# Mutating a minibinder against a Nitrospirota nucleotidyltransferase domain

A leucine near the C-terminal end of the target lies where the second and third helices of the binder come together. It belongs to a polymerase beta nucleotidyltransferase domain-containing protein from Nitrospirota, and the binder is a three-helix design of 71 residues. Every structure and binding outcome described here is computed, not measured.

Target sequence: MNDSAVIDSSPGLRELAQRFGIRVVLQFGSTVTGTTHDDSDLDLAVQFDTPILSLGTILELQEAFQSQFPGRKVDLAILNRADPLFRKKIMESCRILFGTSQDFARLRLYSFKTYQDYRPYLELERQSVAKRLAALTAEPSRP

Starting binder: MSQLEMLKSLLEFEKKYEKGISKEEALKFHKEFSKFLIELFEKSGDGFQNMYLADLIEEALTKIIEFLEKQ

Folding the sequences together gives this model.
Amino acid sequence: MNDSAVIDSSPGLRELAQRFGIRVVLQFGSTVTGTTHDDSDLDLAVQFDTPILSLGTILELQEAFQSQFPGRKVDLAILNRADPLFRKKIMESCRILFGTSQDFARLRLYSFKTYQDYRPYLELERQSVAKRLAALTAEPSRP
Amino acid sequence: MSQLEMLKSLLEFEKKYEKGISKEEALKFHKEFSKFLIELFEKSGDGFQNMYLADLIEEALTKIIEFLEKQ
């Protein structure tokens, strides 16, 4: 392959990438870090070229990835709009399954820069998220 | 519950919401979605989770809460 070291680590990933407009597919989480337990999910992250996704399209995407890894419960993260801290954590311990080394390098640099810009606001955002989560999940009043 | 199962449940909620959801159905969805959302943020380890799935669940919960406040 002369396409700048395109990585394609699993059958069908190139077809999925073409179908959904995916630039990069990464594996992350305990299956990469070596932290094993009996109920580990397969954690995958994707970066899209143009990230406009409806609920229906996200469902199709999840079904397609689930079919590519039978016997595993696949959890997908979408890198284009991920929280900067979450994206940074993924980039620290991931394995490339699909994409070019150039696209991965760009994603790493972007992830580092956006995390650095975000760092001063981490604790305030954590408190805001906690308040919103509590408000949304509180048991509704009943008459 | 898997992400796939949650996405299917979100789609079912949207269909029922558009057709006229009952108070009991809304409460059932609220309980289901709340449990999943809490577990999703707990899995992250530091409470941050900004995936499309979390955004979709929060949008659905917002609709449910507004519906229930009007009952």

Each variant is made from, and compared with, the best design so far, called the template. All mutations are in the binder.

(1) p.Lys8Glu/p.Lys43Arg/p.Ile65Lys is predicted to destabilize the complex. Binder Arg43 gains a salt bridge to target Asp75, and Lys65 keeps the isoleucine's contact with target Leu136 while hydrogen bonding to the backbone of target Ala135. However, Glu8 brings a negative charge close to target Glu63, and that repulsion may outweigh the gains.

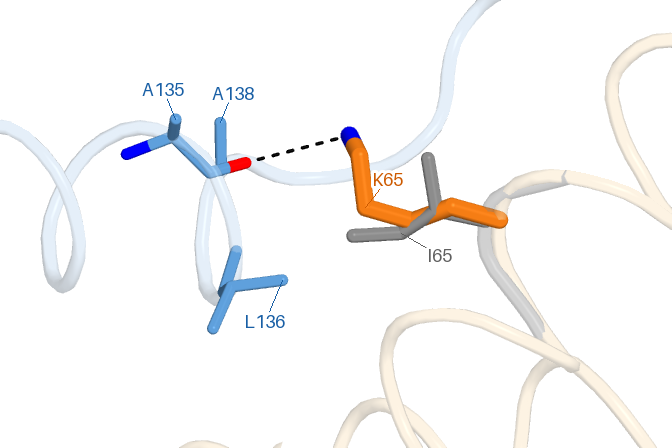
Close-up of p.Ile65Lys, with the old side chain in gray, the new one in orange, and target Ala135, Leu136 and Ala138 in blue. Each close-up shows one of several predicted models, with close polar atoms joined by dashes; the description keeps to bonds found in a majority of the models.

(2) For p.Leu10Val/p.Phe41Tyr/p.Glu58Asp, the prediction is strong destabilization, with no reliable binding arrangement. In the template, Leu10 touches target Leu55, Phe41 lies against target Val129 and Leu133, and Glu58 pairs with target Arg132. Shortening two side chains and adding a hydroxyl beside a hydrophobic patch could each contribute.

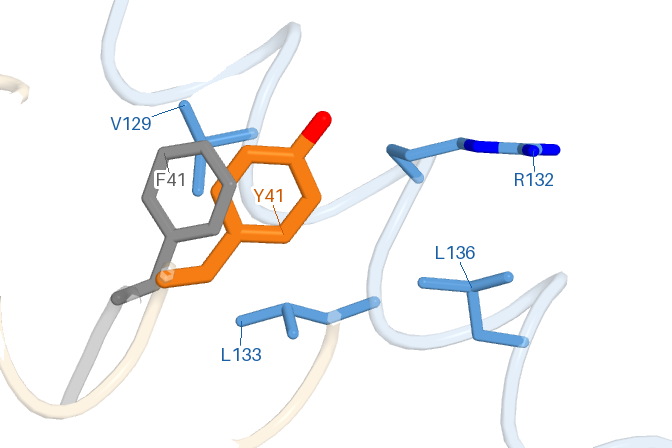
Close-up of p.Phe41Tyr with target Val129, Arg132, Leu133 and Leu136.

(3) p.Lys8Val/p.Phe41His/p.Glu58Leu is expected to destabilize the complex greatly. Binder Val8 still meets target Leu59, but the smaller, more polar His41 loses target Val129. Leucine at binder position 58 cannot form the salt bridge to target Arg132 and only grazes target Leu136, which also loses binder Ile65. The grip on this target helix appears to loosen.

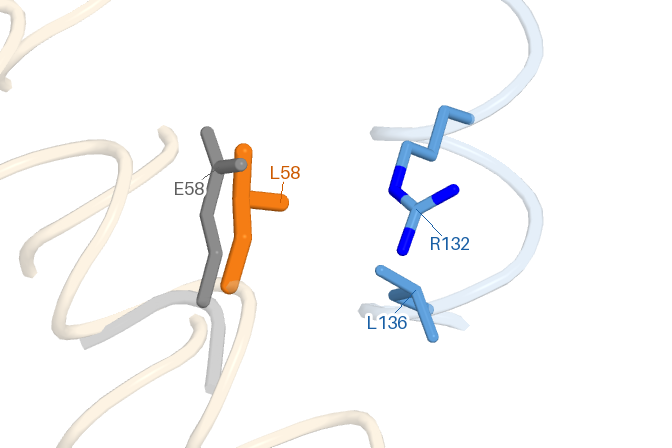
Close-up of p.Glu58Leu with target Arg132 and Leu136.

(4) With p.Leu4Asn/p.Leu37Phe/p.Glu58Arg, the modelled complex is again much less stable. Binder Asn4 keeps target Gln62 but loses target Glu63, which now pairs with binder Lys8, and Phe37 retains target Leu133. The likeliest cost is Arg58, which turns attraction to target Arg132 into repulsion.

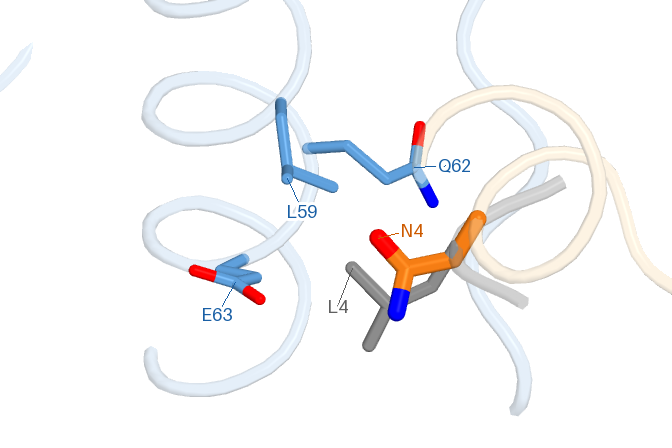
Close-up of p.Leu4Asn with target Leu59, Gln62 and Glu63.

(5) p.Leu37Glu/p.Asp46Asn/p.Phe48Met is predicted to destabilize the complex severely, and the binder shifts. Its Glu37 leaves target Leu133, a poor partner for a charge. Its Asn46 loses the salt bridge to target Lys89 and the backbone hydrogen bond to target Arg126. Its Met48 gives up the ring's contacts with target Asp83, Leu85, Leu122 and Glu125.

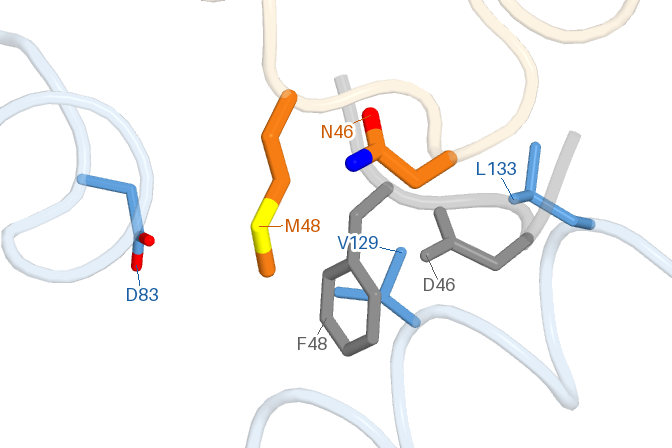
Close-up of p.Phe48Met and p.Asp46Asn with target Asp83, Val129 and Leu133, the template superimposed on the variant's pose.

(6) Destabilization is also predicted for p.Leu27Ile/p.Lys43Leu/p.Gly47Pro. Binder Leu27 rested on target Pro140, whereas Ile27, which branches closer to the backbone, only brushes target Ser141. Neither Leu43 nor Pro47 holds a lasting contact with the target. The lost packing, or a proline constraining the binder's loop, may be responsible.

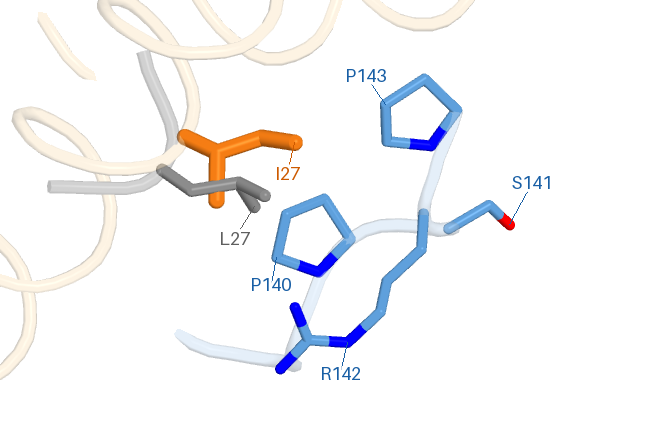
Close-up of p.Leu27Ile with target Pro140, Ser141, Arg142 and Pro143.

(7) p.Lys23Val/p.Leu27Tyr/p.Tyr52Pro sharply destabilizes the predicted complex. The binder moves, and none of the new residues stays in contact with the target. Packing is lost between binder position 27 and target Pro140, and between position 52 and target Ile58, Ile78 and Arg81. The contacts do not show which mutation causes the move.

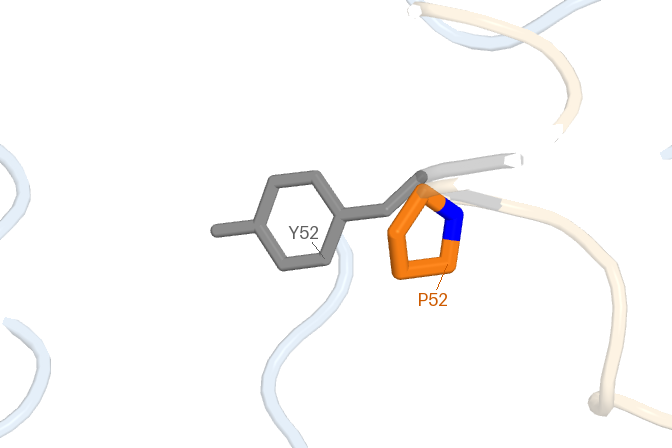
Close-up of p.Tyr52Pro, the template superimposed on the variant's pose, with no target residue near enough to draw.

(8) p.Leu11Lys/p.Leu27Tyr/p.Leu56His is predicted to stabilize the complex and becomes the template. Binder Tyr27 now lies against target Pro140 and Arg142 and hydrogen bonds to the backbone of target Ser141, as suits a broad ring with a polar tip. Lys11 preserves contact with target Leu55, which binder His56 and Glu14 now also engage. Tyr27 behaved differently in variant 7, so its effect seems to depend on the accompanying mutations.

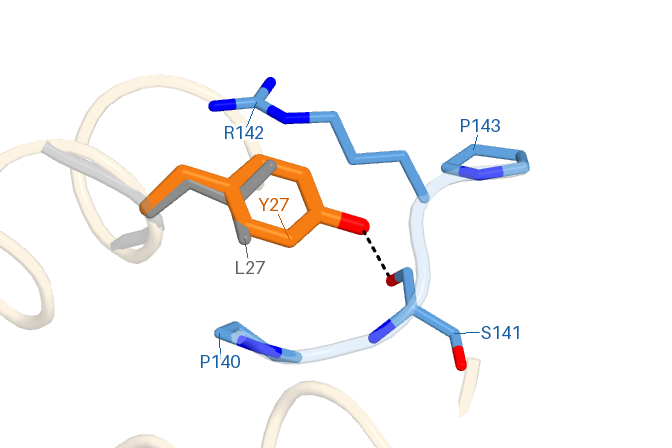
Close-up of p.Leu27Tyr with target Pro140, Ser141, Arg142 and Pro143.

(9) A large loss of complex stability is predicted for p.Glu24Leu/p.Leu37Glu/p.Leu68Val. Binder Leu24 forfeits a salt bridge to target Arg142, the shorter Val68 no longer reaches target Pro140, and Glu37 scarcely meets target Leu133. As in variant 5, which shares Glu37, binder His30 loses its hydrogen bond to the backbone of target Leu136. A charge at position 37 probably disturbs this hydrophobic face.

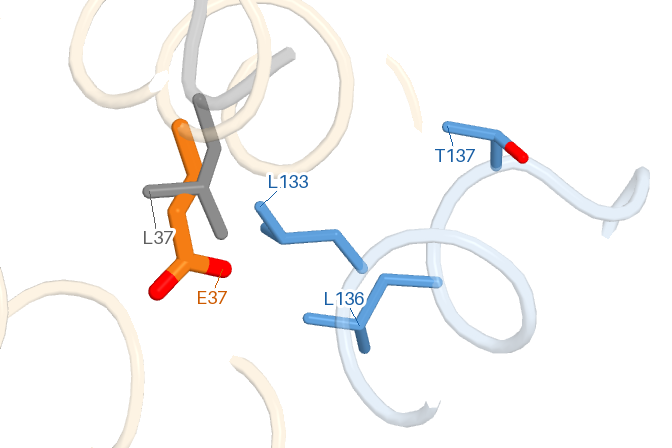
Close-up of p.Leu37Glu with target Leu133, Leu136 and Thr137.

(10) p.Ser34Ala/p.Gln49Lys/p.Asp55Glu is predicted to leave stability essentially unchanged, and is not kept. Binder Ala34 still touches target Thr137, and Glu55 preserves the salt bridge to target Arg81. Lys49 keeps target Phe86, adds target Phe28, and pairs with target Asp43 and Asp75. These extra contacts bring no net gain, perhaps because pairing charges costs them their surrounding water.

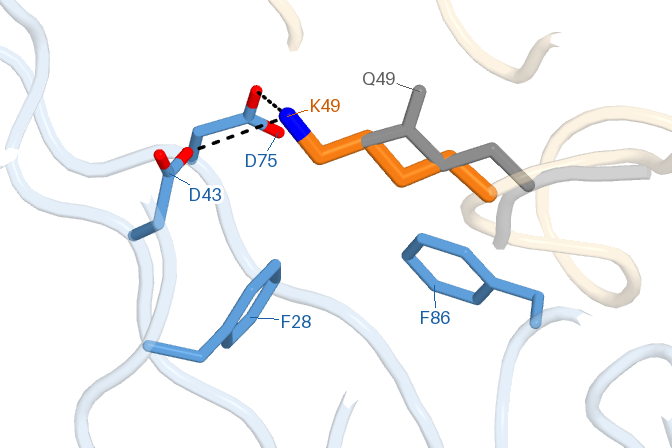
Close-up of p.Gln49Lys with target Phe28, Asp43, Asp75 and Phe86.

(11) p.Gln49Lys/p.Tyr52Pro/p.Thr62Ile is expected to stabilize the complex, and all three mutations pass into the template. Binder Lys49 now lies among target Phe28, Ala77, Phe86 and Ile90. Main-chain hydrogen bonds join it to target Ile78, and join binder Phe48 to target Asp83. Pro52 retains target Ile78 and Arg81 but gives up the tyrosine's contacts with target Pro51 and Ile58. Ile62, like the threonine, hardly touches target Leu136. Proline near the start of the third helix may help seat the preceding loop, although neither Pro52 in variant 7 nor Lys49 in variant 10 came with a gain.

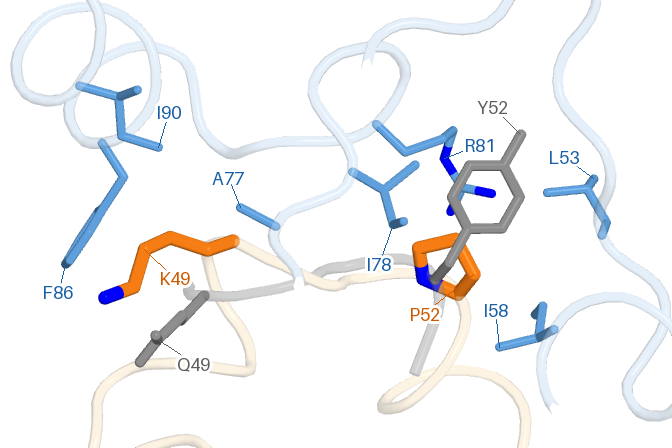
Close-up of p.Tyr52Pro and p.Gln49Lys with target Leu53, Ile58, Ala77, Ile78, Arg81, Phe86 and Ile90.

(12) The combination p.Leu7Val/p.Phe41Leu/p.Phe48Ala is predicted to destabilize the complex. Binder Val7 picks up target Leu55 but loses Ile58 and Gln62, and Leu41 loses target Val129. Ala48 drops the contacts with target Asp83, Arg126 and Val129 and only skims Phe86. All three side chains shrink, and new contacts elsewhere apparently fail to compensate.

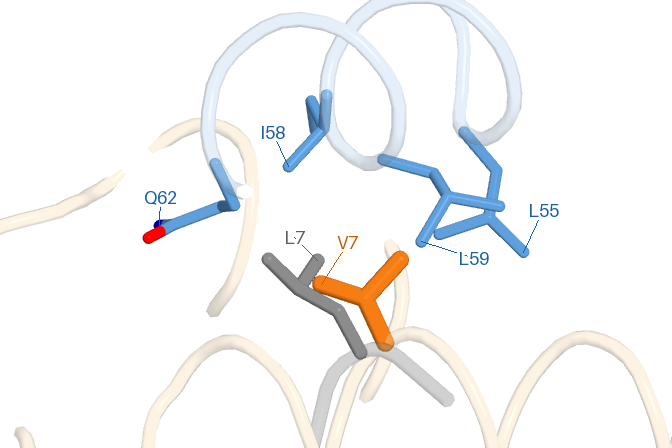
Close-up of p.Leu7Val with target Leu55, Ile58, Leu59 and Gln62.

(13) p.Lys23His/p.Ser34Phe/p.Asn50Asp is expected to destabilize the complex heavily, and the binder cannot be placed with confidence. In the template, Lys23 touches target Pro143, Ser34 sits against target Thr137, and Asn50 hydrogen bonds to the backbone of target Leu76. Phenylalanine may be too bulky where serine and alanine fit, and aspartate lacks the amide that lets asparagine donate a hydrogen bond.

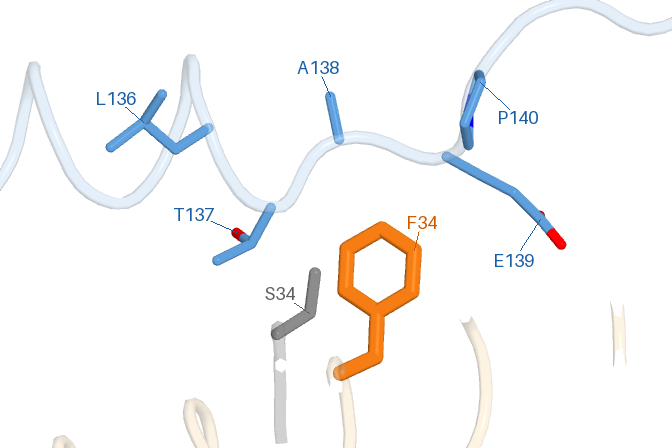
Close-up of p.Ser34Phe with target Leu136, Thr137, Ala138, Glu139 and Pro140, the variant superimposed on the template's pose.

(14) Strong destabilization is predicted for p.Leu10Glu/p.Lys11Gln/p.Phe48Leu, which also yields no dependable pose. Binder Leu10 and Lys11 both cover target Leu55 in the template, so Glu10 would put a charge against a hydrophobic side chain. Leu48 removes the ring that lay among target Asp83, Phe86, Arg126 and Val129. Either change could matter.

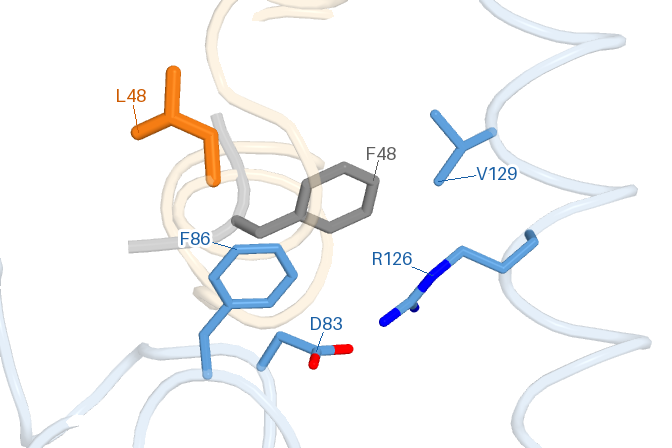
Close-up of p.Phe48Leu with target Asp83, Phe86, Arg126 and Val129, the variant superimposed on the template's pose.

(15) p.Gln3Met/p.Leu7Ile/p.His56Met is predicted to destabilize the complex markedly, leaving the binder's position uncertain. In the template, Gln3 hydrogen bonds to the backbone of target Leu76, and His56 to that of target Leu53 and Leu55. Methionine side chains are poor substitutes for such bonds. Ile7 may also fit less well than leucine against target Ile58, Leu59 and Gln62.

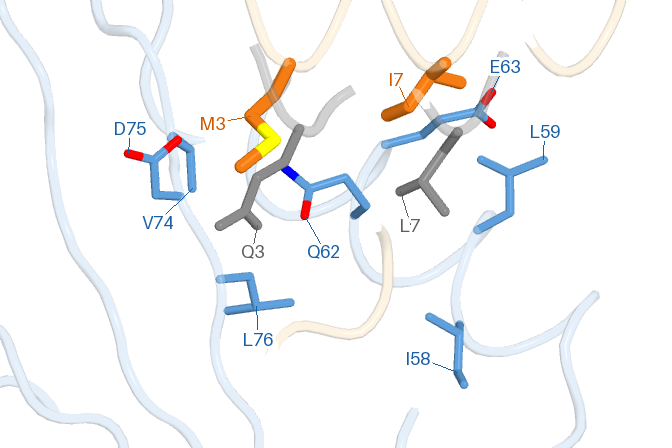
Close-up of p.Leu7Ile and p.Gln3Met with target Ile58, Leu59, Gln62, Glu63, Val74, Asp75 and Leu76.

(16) With p.Leu10Met/p.Leu37Asn/p.Phe48Leu, the computed complex is far less stable. Binder Met10 keeps target Leu55, but the polar Asn37 loses target Leu136. Leu48 touches target Glu125 while giving up Phe86 and Val129. The main-chain bonds to target Asp83 and Ile78 both disappear, suggesting that the binder's loop has come unseated.

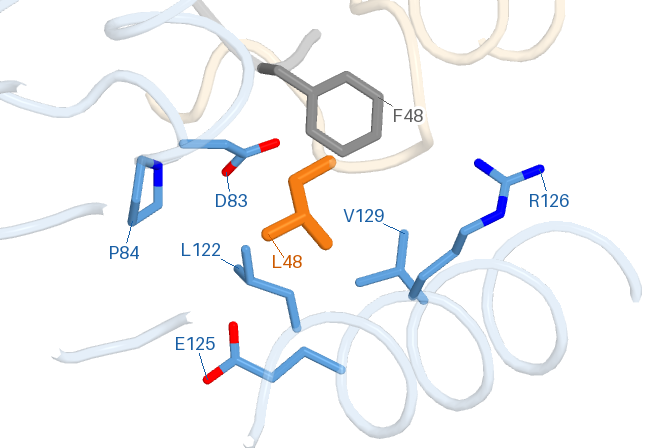
Close-up of p.Phe48Leu with target Asp83, Pro84, Leu122, Glu125, Arg126 and Val129, the template superimposed on the variant's pose.

(17) p.Leu4Met/p.Leu7Phe/p.Lys49Ser is predicted to destabilize the complex substantially. Binder Met4 adds contacts with target Glu63 and Gln66, and Phe7 adds target Leu55. The short Ser49, however, abandons target Phe28, Ala77, Phe86 and Ile90, and both of the loop's main-chain bonds are again lost. Extra packing on the first helix seems unable to make up for this.

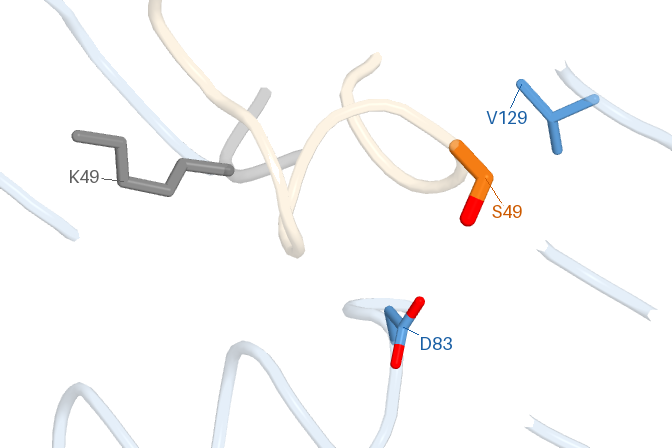
Close-up of p.Lys49Ser with target Asp83 and Val129, the template superimposed on the variant's pose.

The best design overall is variant 11, which carries p.Leu11Lys/p.Leu27Tyr/p.Gln49Lys/p.Tyr52Pro/p.Leu56His/p.Thr62Ile relative to the start. It is predicted to form a much more stable complex than the starting binder, and its interface is modelled with confidence.

Final binder: MSQLEMLKSLKEFEKKYEKGISKEEAYKFHKEFSKFLIELFEKSGDGFKNMPLADHIEEALIKIIEFLEKQ

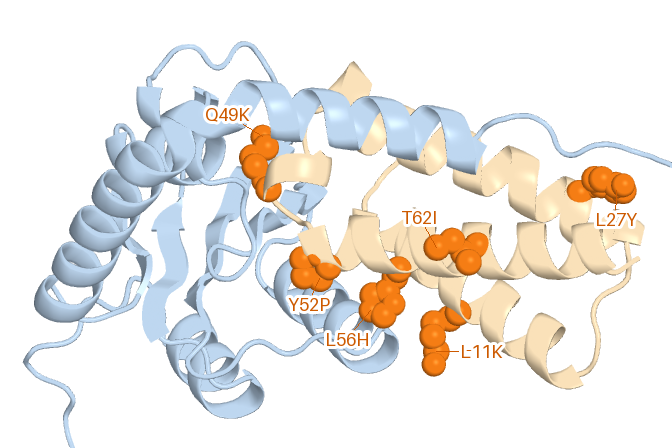
The whole final complex, with the target in pale blue, the binder in pale orange, and side chains that differ from the start as orange spheres.

Because mutations always came in groups, the preferences of individual positions remain inferences. Along the target helix from Val129 to Thr137, the predictions favor hydrophobic binder residues, notably Leu37 and Phe41, together with a small residue at 34 and Glu58 opposite target Arg132. At the target's tail, they favor binder Tyr27 and Leu68 against Pro140.

In the binder's loop, the predictions favor aromatic Phe48 and the long chain of Lys49, followed by Asn50 and Pro52, with main-chain bonds to target Asp83 and Ile78. Around target Leu55, Ile58 and Leu59, they favor binder Leu7, Leu10 and Lys11 for packing, while binder Gln3 and His56 bond to the target backbone nearby.

The predictions argue against polar residues at binder position 37, bulk at 34, smaller side chains at 41, 48 or 49, and like charges facing target Glu63 or Arg132.